# Redesigning a nanobody against an acyl carrier protein

The target is an acyl carrier protein from Oscillospiraceae.

Target sequence: MECGVISMALETIKKLLANYKHIDESLITRETTFESIGIDSLDTVDLVIDLEEAFHIIIERDETIETVGELVDIIDELSCQEG

Starting nanobody, numbered sequentially along the chain: QVQLVESGGGLVQAGGSLRLSCAASGFTSGINEMGWYRQAPGKEREFVAAILVLFGITYYADSVKGRFTISRDNAKNTVYLQMNSLKPEDTAVYYCAVREADRESRGEYYIYWGQGTQVTVSS

In silico complex, binder last:
Amino acid sequence: MECGVISMALETIKKLLANYKHIDESLITRETTFESIGIDSLDTVDLVIDLEEAFHIIIERDETIETVGELVDIIDELSCQEG
Amino acid sequence: QVQLVESGGGLVQAGGSLRLSCAASGFTSGINEMGWYRQAPGKEREFVAAILVLFGITYYADSVKGRFTISRDNAKNTVYLQMNSLKPEDTAVYYCAVREADRESRGEYYIYWGQGTQVTVSS
Repeated sequence: MECGVISMALETIKKLLANYKHIDESLITRETTFESIGIDSLDTVDLVIDLEEAFHIIIERDETIETVGELVDIIDELSCQEG
Repeated sequence: QVQLVESGGGLVQAGGSLRLSCAASGFTSGINEMGWYRQAPGKEREFVAAILVLFGITYYADSVKGRFTISRDNAKNTVYLQMNSLKPEDTAVYYCAVREADRESRGEYYIYWGQGTQVTVSS
């Protein structure tokens, strides 16, 4: 019963980003862009691995992800597909 | 079998433009970053531009900002470098580079290099 009930993706992403970039997680919202955070290649690798482990998903997309909210929606979508 | 296929190099006059491309195939874990480096004779290989695949965020060396644009085809693992306002000092072998994250060893990366394509800018 993971689909459409409770999403932990936003809070998880906020905590991970705050840890990587040493920023206040309360400043991160769904509208925050990854560019504005200054995410780099190493941060991206760590974020993907941490999220894939936390949600038991594989993150692969043809379209780029601009905002935190878009990543949240993708994680929620992938978590619902899981068998 | 990992493959990087570069194209688009050549000879051009100063002020001209070239577009490089690099098609990546054979990657199983998903590509994290694609980019371009260059090496002029007698110099060390230097960073030119990169794009983070997941987020589309681009990075450039100061020497090429405003003149070069990196982009990626949405549906393909193909990266492009549009080089405008070329200068003789841009003459170099340009290498496509791909970073693939090692999901087994956090913080570890595999980096793959193309064979290089020559760009020559005449004055």

All structures and binding effects described here are computed, not measured.

## Trial 1

In this model, Arg103Asn + Arg106Lys + Tyr109Phe appears to leave the binder worse at binding than the starting design, the first incumbent. All three sites lie in CDR3. Arg103 forms a salt bridge with target Glu52, whereas Asn103 finds no lasting partner. Arg106 bridges target Asp50 and Glu53; lysine retains only the Asp50 bridge, while lying against Asp46 and Ile49. Phe109 gives up tyrosine's contact with target Leu42. Weaker charge pairing with this acidic helix is a plausible cause.

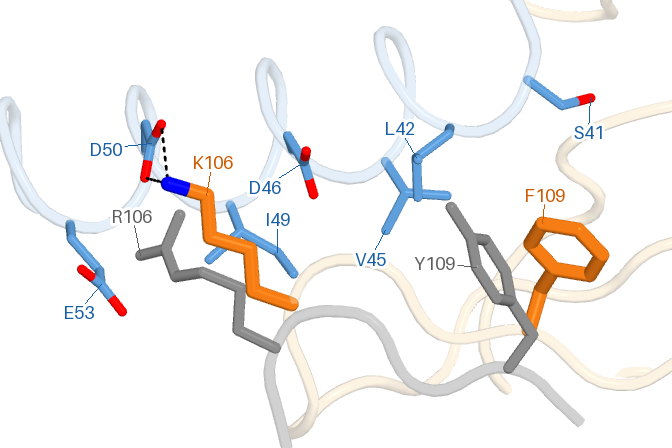
Arg106Lys and Tyr109Phe near target Leu42, Asp50 and Glu53, with old side chains gray, new ones orange and target residues blue. Here and below, any dashes link polar atoms that lie close in one sampled model; the description keeps to bonds found in a majority of the models.

## Trial 2

Carrying Leu54Phe + Phe55Tyr + Tyr109His, the binder is predicted to be severely impaired. In the incumbent's CDR2, Leu54 rests on target Ile65 and shares a backbone hydrogen bond with it, while Phe55 nestles among target Phe34, Ile39, Thr44 and Ile65. Tyrosine's hydroxyl may suit this largely nonpolar site poorly, but the variant cannot be placed reliably, so its contacts are unknown.

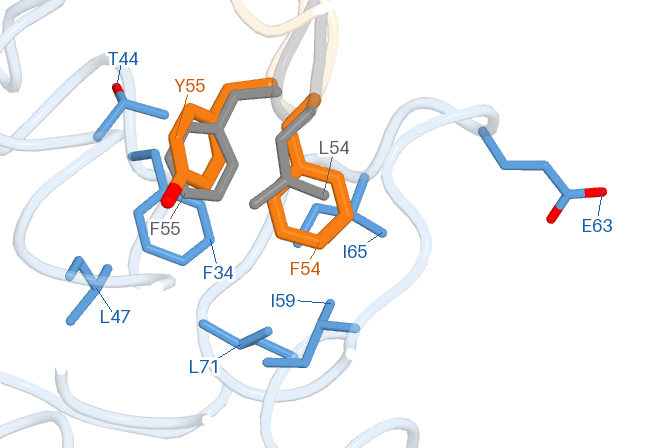
Leu54Phe and Phe55Tyr near target Phe34, Thr44 and Ile65.

## Trial 3

Leu52Thr + Phe55Met + Arg106Tyr sharply lowers predicted affinity. No dependable binding arrangement emerges. Threonine shortens a CDR2 side chain that lies against target Asp40 and Ser41, methionine exchanges a rigid ring for a flexible chain, and tyrosine cannot form the salt bridges of Arg106. Any of these could contribute.

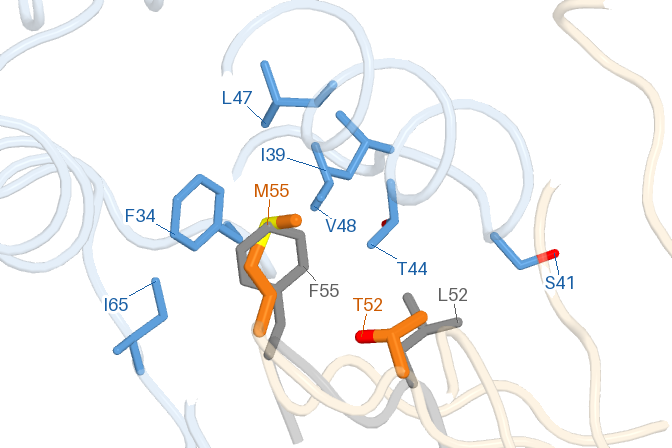
Phe55Met and Leu52Thr near target Phe34, Ile39, Ser41 and Thr44.

## Trial 4

Leu54Arg + Phe55Leu + Gly56Phe + Arg106Ile is probably far looser than the incumbent, according to the model. The complex is too uncertain to interpret. The replacements put a charge where leucine meets target Ile65, remove the neighboring ring, add bulk where glycine grazes target Thr64, and neutralize binder position 106.

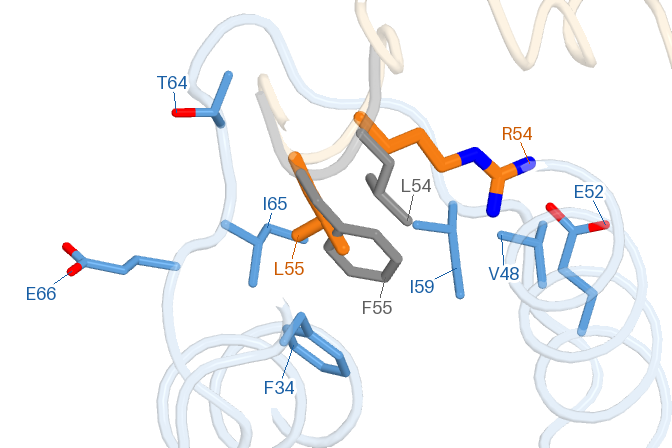
Phe55Leu and Leu54Arg, laid onto the earlier design's pose, near target Phe34, Thr64 and Ile65.

## Trial 5

The Leu54Ile + Phe55His variant is set against the incumbent, and its predicted binding is much inferior. Again its position is unresolved. Isoleucine branches close to the backbone that bonds to target Ile65, and histidine is more polar than phenylalanine. With only these two residues changed, this CDR2 pair appears sensitive to shape, polarity or both.

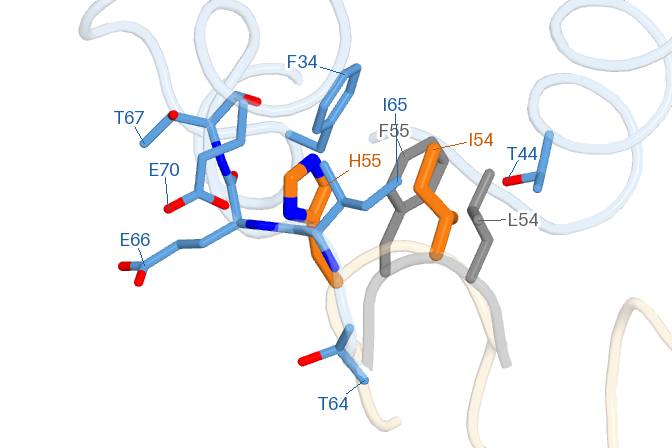
Phe55His and Leu54Ile, laid onto the earlier design's pose, near target Phe34, Thr44 and Ile65.

## Trial 6

In this model, Glu33Gln + Ile57His leaves the binder much worse at binding. Glu33 in CDR1 hydrogen-bonds to target Ser41, and Ile57 in CDR2 leans on target Phe34 and Glu35. Neutral glutamine may accept that bond less strongly, and a polar ring may fit Phe34 less well, though no trustworthy structure confirms either idea.

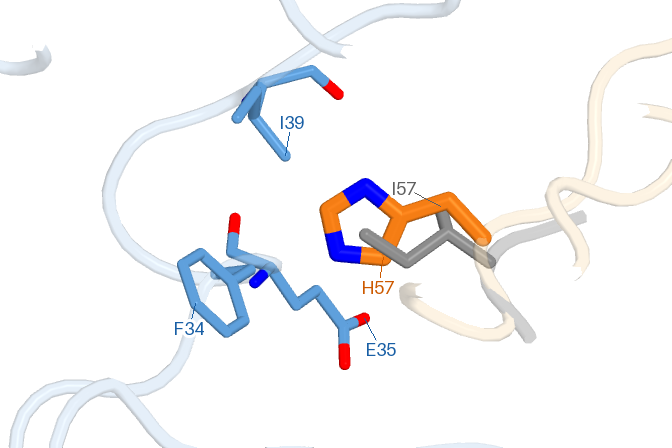
Ile57His near target Phe34, Glu35 and Ile39.

## Trial 7

With Ile57Leu + Tyr59Trp, the binder is expected to be greatly impaired. Tyr59 in CDR2 hydrogen-bonds to the backbone of target Ile39. Tryptophan is larger and lacks the hydroxyl, while leucine reshapes the side chain facing target Phe34. The variant's placement is too doubtful to show which matters.

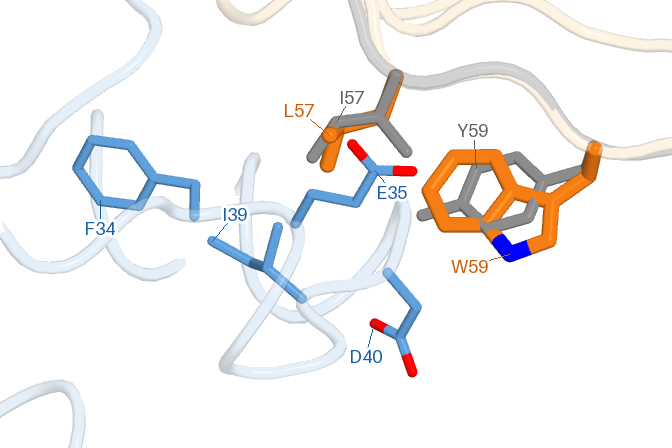
Ile57Leu and Tyr59Trp, laid onto the earlier design's pose, near target Phe34, Glu35 and Ile39.

## Trial 8

Asn32Tyr + Phe55Tyr + Arg103Leu + Arg106His markedly reduces computed affinity. The model settles on no convincing complex. The variant enlarges a CDR1 residue touching target Val45, adds a hydroxyl to Phe55 and removes both arginines that pair with the acidic helix. None of these trials has yet displaced the starting design.

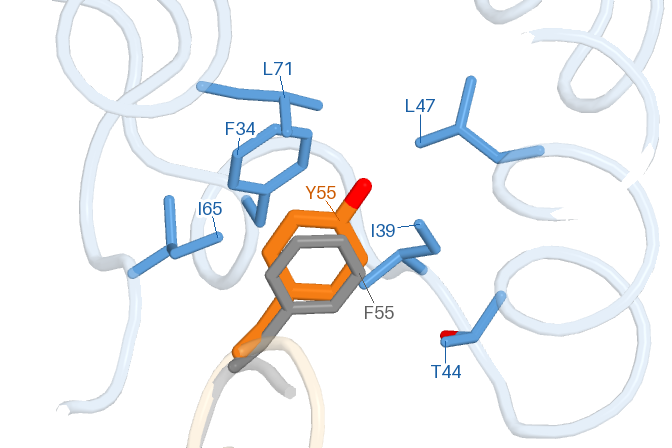
Phe55Tyr, laid onto the earlier design's pose, near target Phe34, Ile39, Thr44 and Ile65.

## Trial 9

Gly30Ser + Asn32Ala is predicted to be tighter than the incumbent. In CDR1, Gly30 has no stable contact, but Ser30 hydrogen-bonds to target Glu52 and the backbone of Ile59. Ala32 preserves the contact with target Val45. Binder Arg99 now engages target Ser41 and Val45, and binder Ala101 moves from Val45 to Val48. These gains apparently outweigh the loss of the salt bridges from Arg103 to target Glu52 and from Arg106 to target Glu53. Both replacements are carried forward.

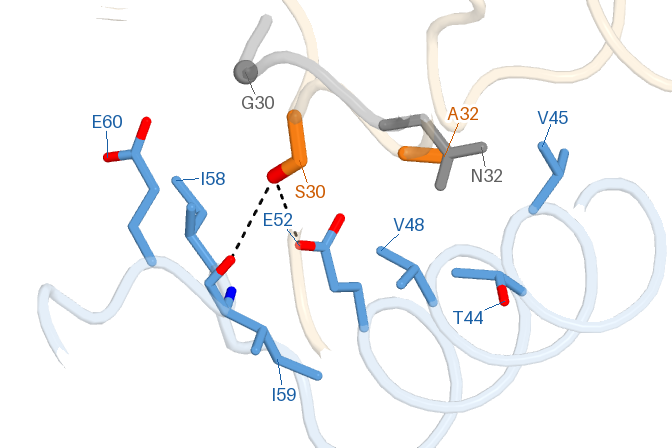
Gly30Ser and Asn32Ala near target Val45, Glu52 and Ile59.

## Trial 10

Set against the new incumbent, Ser30Tyr + Leu54Trp + Ser105Gly shows far inferior predicted binding. Tyr30 touches target Val48 but forfeits serine's hydrogen bonds, and Gly105 loses a glancing contact with target Val45. Trp54 keeps the backbone bond to target Ile65 and also reaches Thr44, Val48, Ile59 and Leu71. The two salt bridges return, while binder Arg99 and Ala101 disengage. Broader packing at one site evidently does not guarantee a better design.

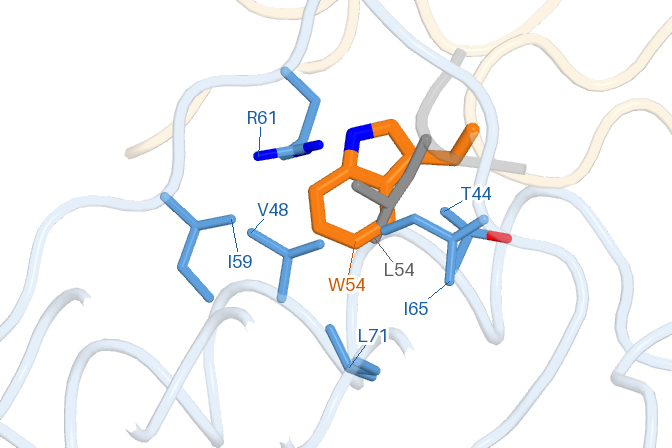
Leu54Trp near target Thr44, Val48, Ile59, Ile65 and Leu71.

## Trial 11

In this model, Ala101Tyr + Tyr109Leu + Tyr110Thr + Ile111Leu appears to leave the binder better at binding. In CDR3, Ala101 reaches only target Val48, whereas tyrosine spans Val45, Val48 and Ile49. Leu109 meets target Leu42 and Val45, where Tyr109 no longer makes steady contact. Binder positions 110 and 111 remain unengaged.

Arg103 regains target Glu52 and Leu54 adds target Thr44, although Ser30 loses its bond to target Ile59 and Arg99 withdraws. Fuller coverage of the helix's nonpolar face is the likely benefit. All four replacements join the incumbent.

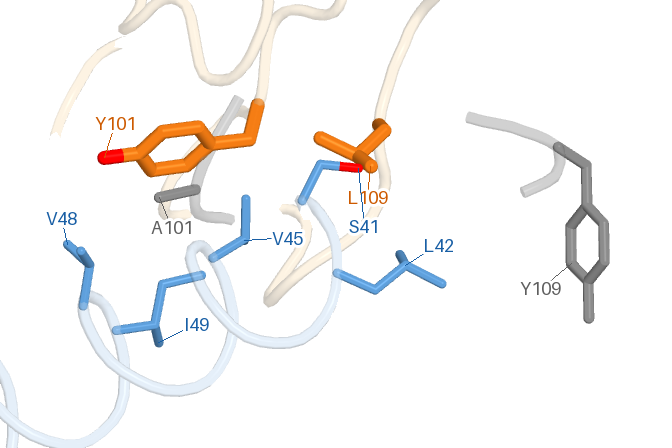
Ala101Tyr and Tyr109Leu near target Leu42, Val45, Val48 and Ile49.

## Trial 12

Carrying Arg99Glu + Tyr101Gly + Glu104Tyr + Leu109Tyr, the binder is heavily impaired in predicted binding. No credible complex is obtained. Glycine removes the ring covering the target helix, position 109 reverts to tyrosine, and Glu99 brings negative charge toward an acidic protein. The replaced Glu104 has no persistent target contact.

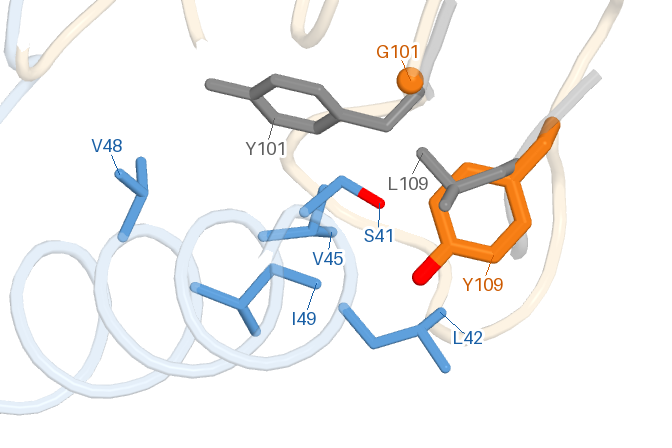
Leu109Tyr and Tyr101Gly near target Leu42, Val45, Val48 and Ile49.

## Trial 13

Leu54Tyr + Ile57Leu + Arg99Asn lowers predicted affinity. Tyr54 turns to target Val45, Val48 and Arg61, abandoning Thr44 and the backbone bond to Ile65. Leu57 retains target Phe34 but not Glu35, and Asn99 loses a faint contact with target Ser41. Binder Leu52 and Phe55 both release target Ile39, suggesting that CDR2 is less well seated despite new contacts elsewhere.

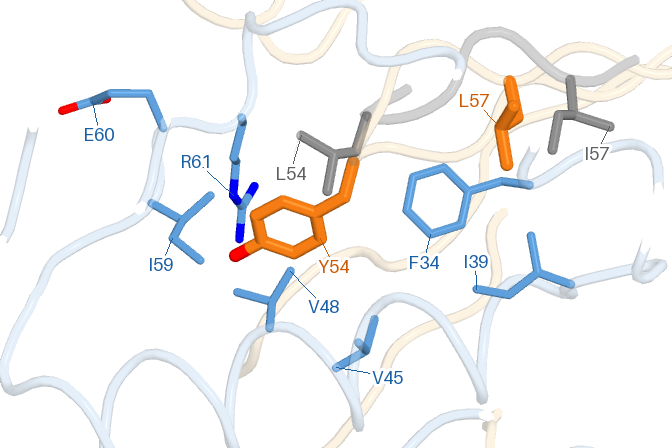
Leu54Tyr and Ile57Leu near target Phe34, Val45, Val48 and Arg61.

## Trial 14

Ile57Val + Gly107Glu is probably much looser than the incumbent in this model. Val57 keeps target Phe34 but loses Glu35. In CDR3, Gly107 skims target Val45 and Ile49, while glutamate only brushes Leu42. Binder Arg103 also leaves target Ile58. These modest changes do not explain so large a drop; charge repulsion or lost glycine flexibility might.

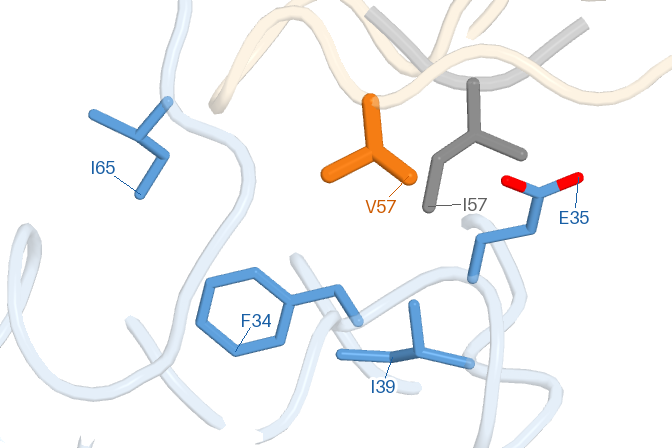
Ile57Val near target Phe34, Glu35 and Ile39.

## Trial 15

Compared with the incumbent, Tyr101Lys + Leu109Lys gives inferior computed binding. Lys101 keeps target Val48 and Ile49 and forms a salt bridge with Glu52, but leaves Val45. Lys109 loses leucine's hold on target Leu42 and Val45. Binder Arg103 and Arg106 gain bridges to target Glu53 and Asp46, respectively. Even on this acidic target, extra ion pairs seem unable to replace nonpolar packing.

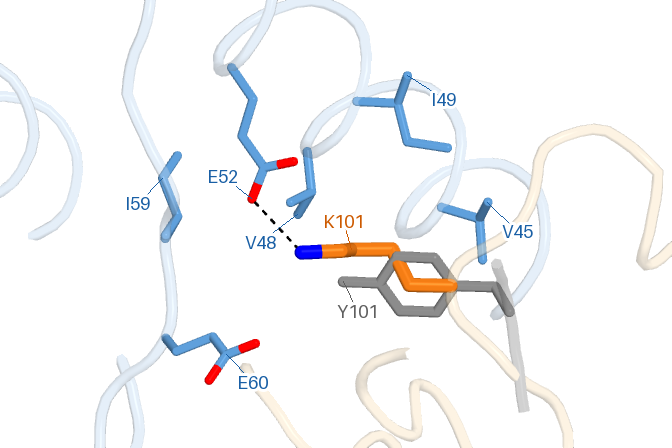
Tyr101Lys near target Val45, Val48, Ile49 and Glu52.

## Trial 16

In this model, Ile57Val + Arg99Lys + Glu100Gly appears to improve binding. Val57 maintains contact with target Phe34 and Glu35, and binder Phe55 additionally reaches target Leu47. In CDR3, Lys99 grazes target Ser41 as arginine does, and position 100 stays out of contact. The contacts explain little, but removing a negative charge may help. Valine's presence here also suggests that Gly107Glu was the main liability in trial 14. All three replacements are retained.

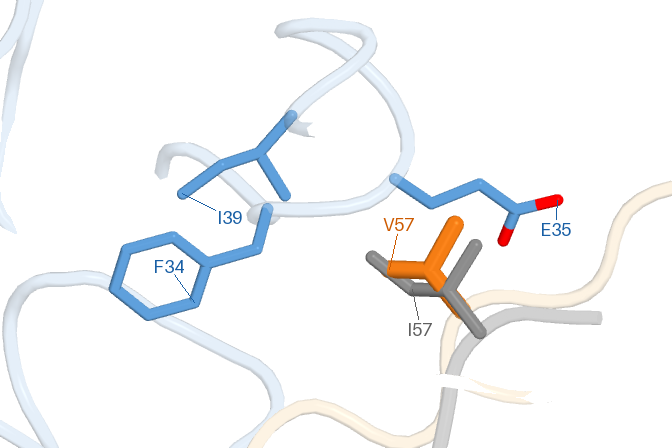
Ile57Val near target Phe34, Glu35 and Ile39.

## Trial 17

With Leu54Ile + Phe55Leu + Tyr59Phe + Arg103Phe, predicted binding is strongly impaired. The binder shifts on the target. Ile54 moves to target Val45 and Val48, ceding the Ile65 backbone bond to binder Gly56, and Leu55 loses target Phe34, Ile39 and Ile65. Phe59 touches target Glu35 but has no hydroxyl to bond with Ile39. Phe103 trades salt bridges with target Glu52 and Glu60 for contact with Ile49, and Arg106 loses target Asp50. The new nonpolar contacts seem a poor substitute for these specific interactions.

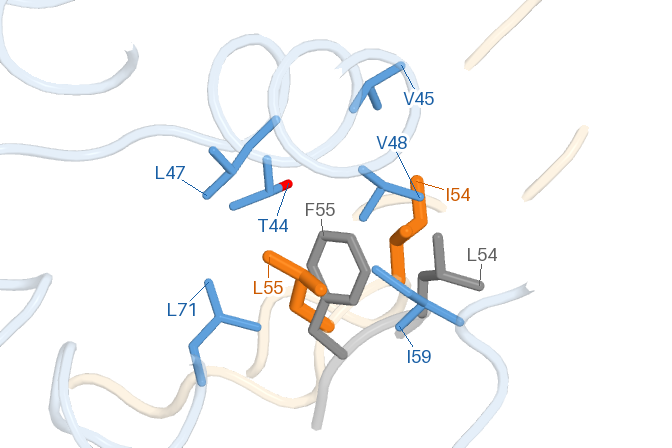
Phe55Leu and Leu54Ile, with the old binder laid onto the new pose, near target Thr44, Val45, Leu47 and Val48.

## The final design

The best design is that of trial 16, which combines the replacements from trials 9, 11 and 16. It has a confidently modelled interface and is predicted to bind far better than the starting nanobody.

Final sequence: QVQLVESGGGLVQAGGSLRLSCAASGFTSSIAEMGWYRQAPGKEREFVAAILVLFGVTYYADSVKGRFTISRDNAKNTVYLQMNSLKPEDTAVYYCAVKGYDRESRGELTLYWGQGTQVTVSS

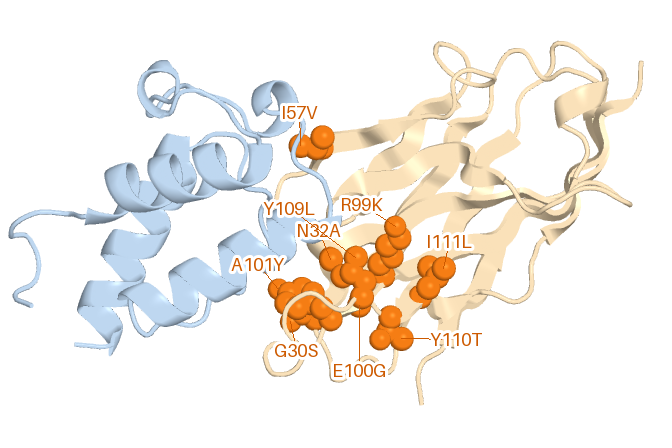
The final complex, with the target pale blue, the binder pale orange and side chains that differ from the start as orange spheres.

## What the predictions favor

Because replacements were always made in groups, individual preferences are inferences. In CDR2, the predictions favor Phe55 among target Phe34, Ile39, Thr44, Leu47 and Ile65, with Leu54 packing on Ile65 and bonding to its backbone. Every variant altering either binder residue fares worse. Around them, Leu52 and a small branched residue at 57 supply packing, Tyr59 bonds to the target Ile39 backbone, and Glu33 of CDR1 bonds to target Ser41. Small residues, serine and alanine, suit binder positions 30 and 32.

In CDR3, the predictions favor Tyr101 and Leu109 over the target's nonpolar Val45 and Leu42, with Arg103 pairing with target Glu52 and Glu60, and Arg106 with Asp50 and Glu53. They disfavor reshaping the Leu54–Phe55 pair, adding acidic residues to CDR3, and placing lysine where nonpolar packing is needed.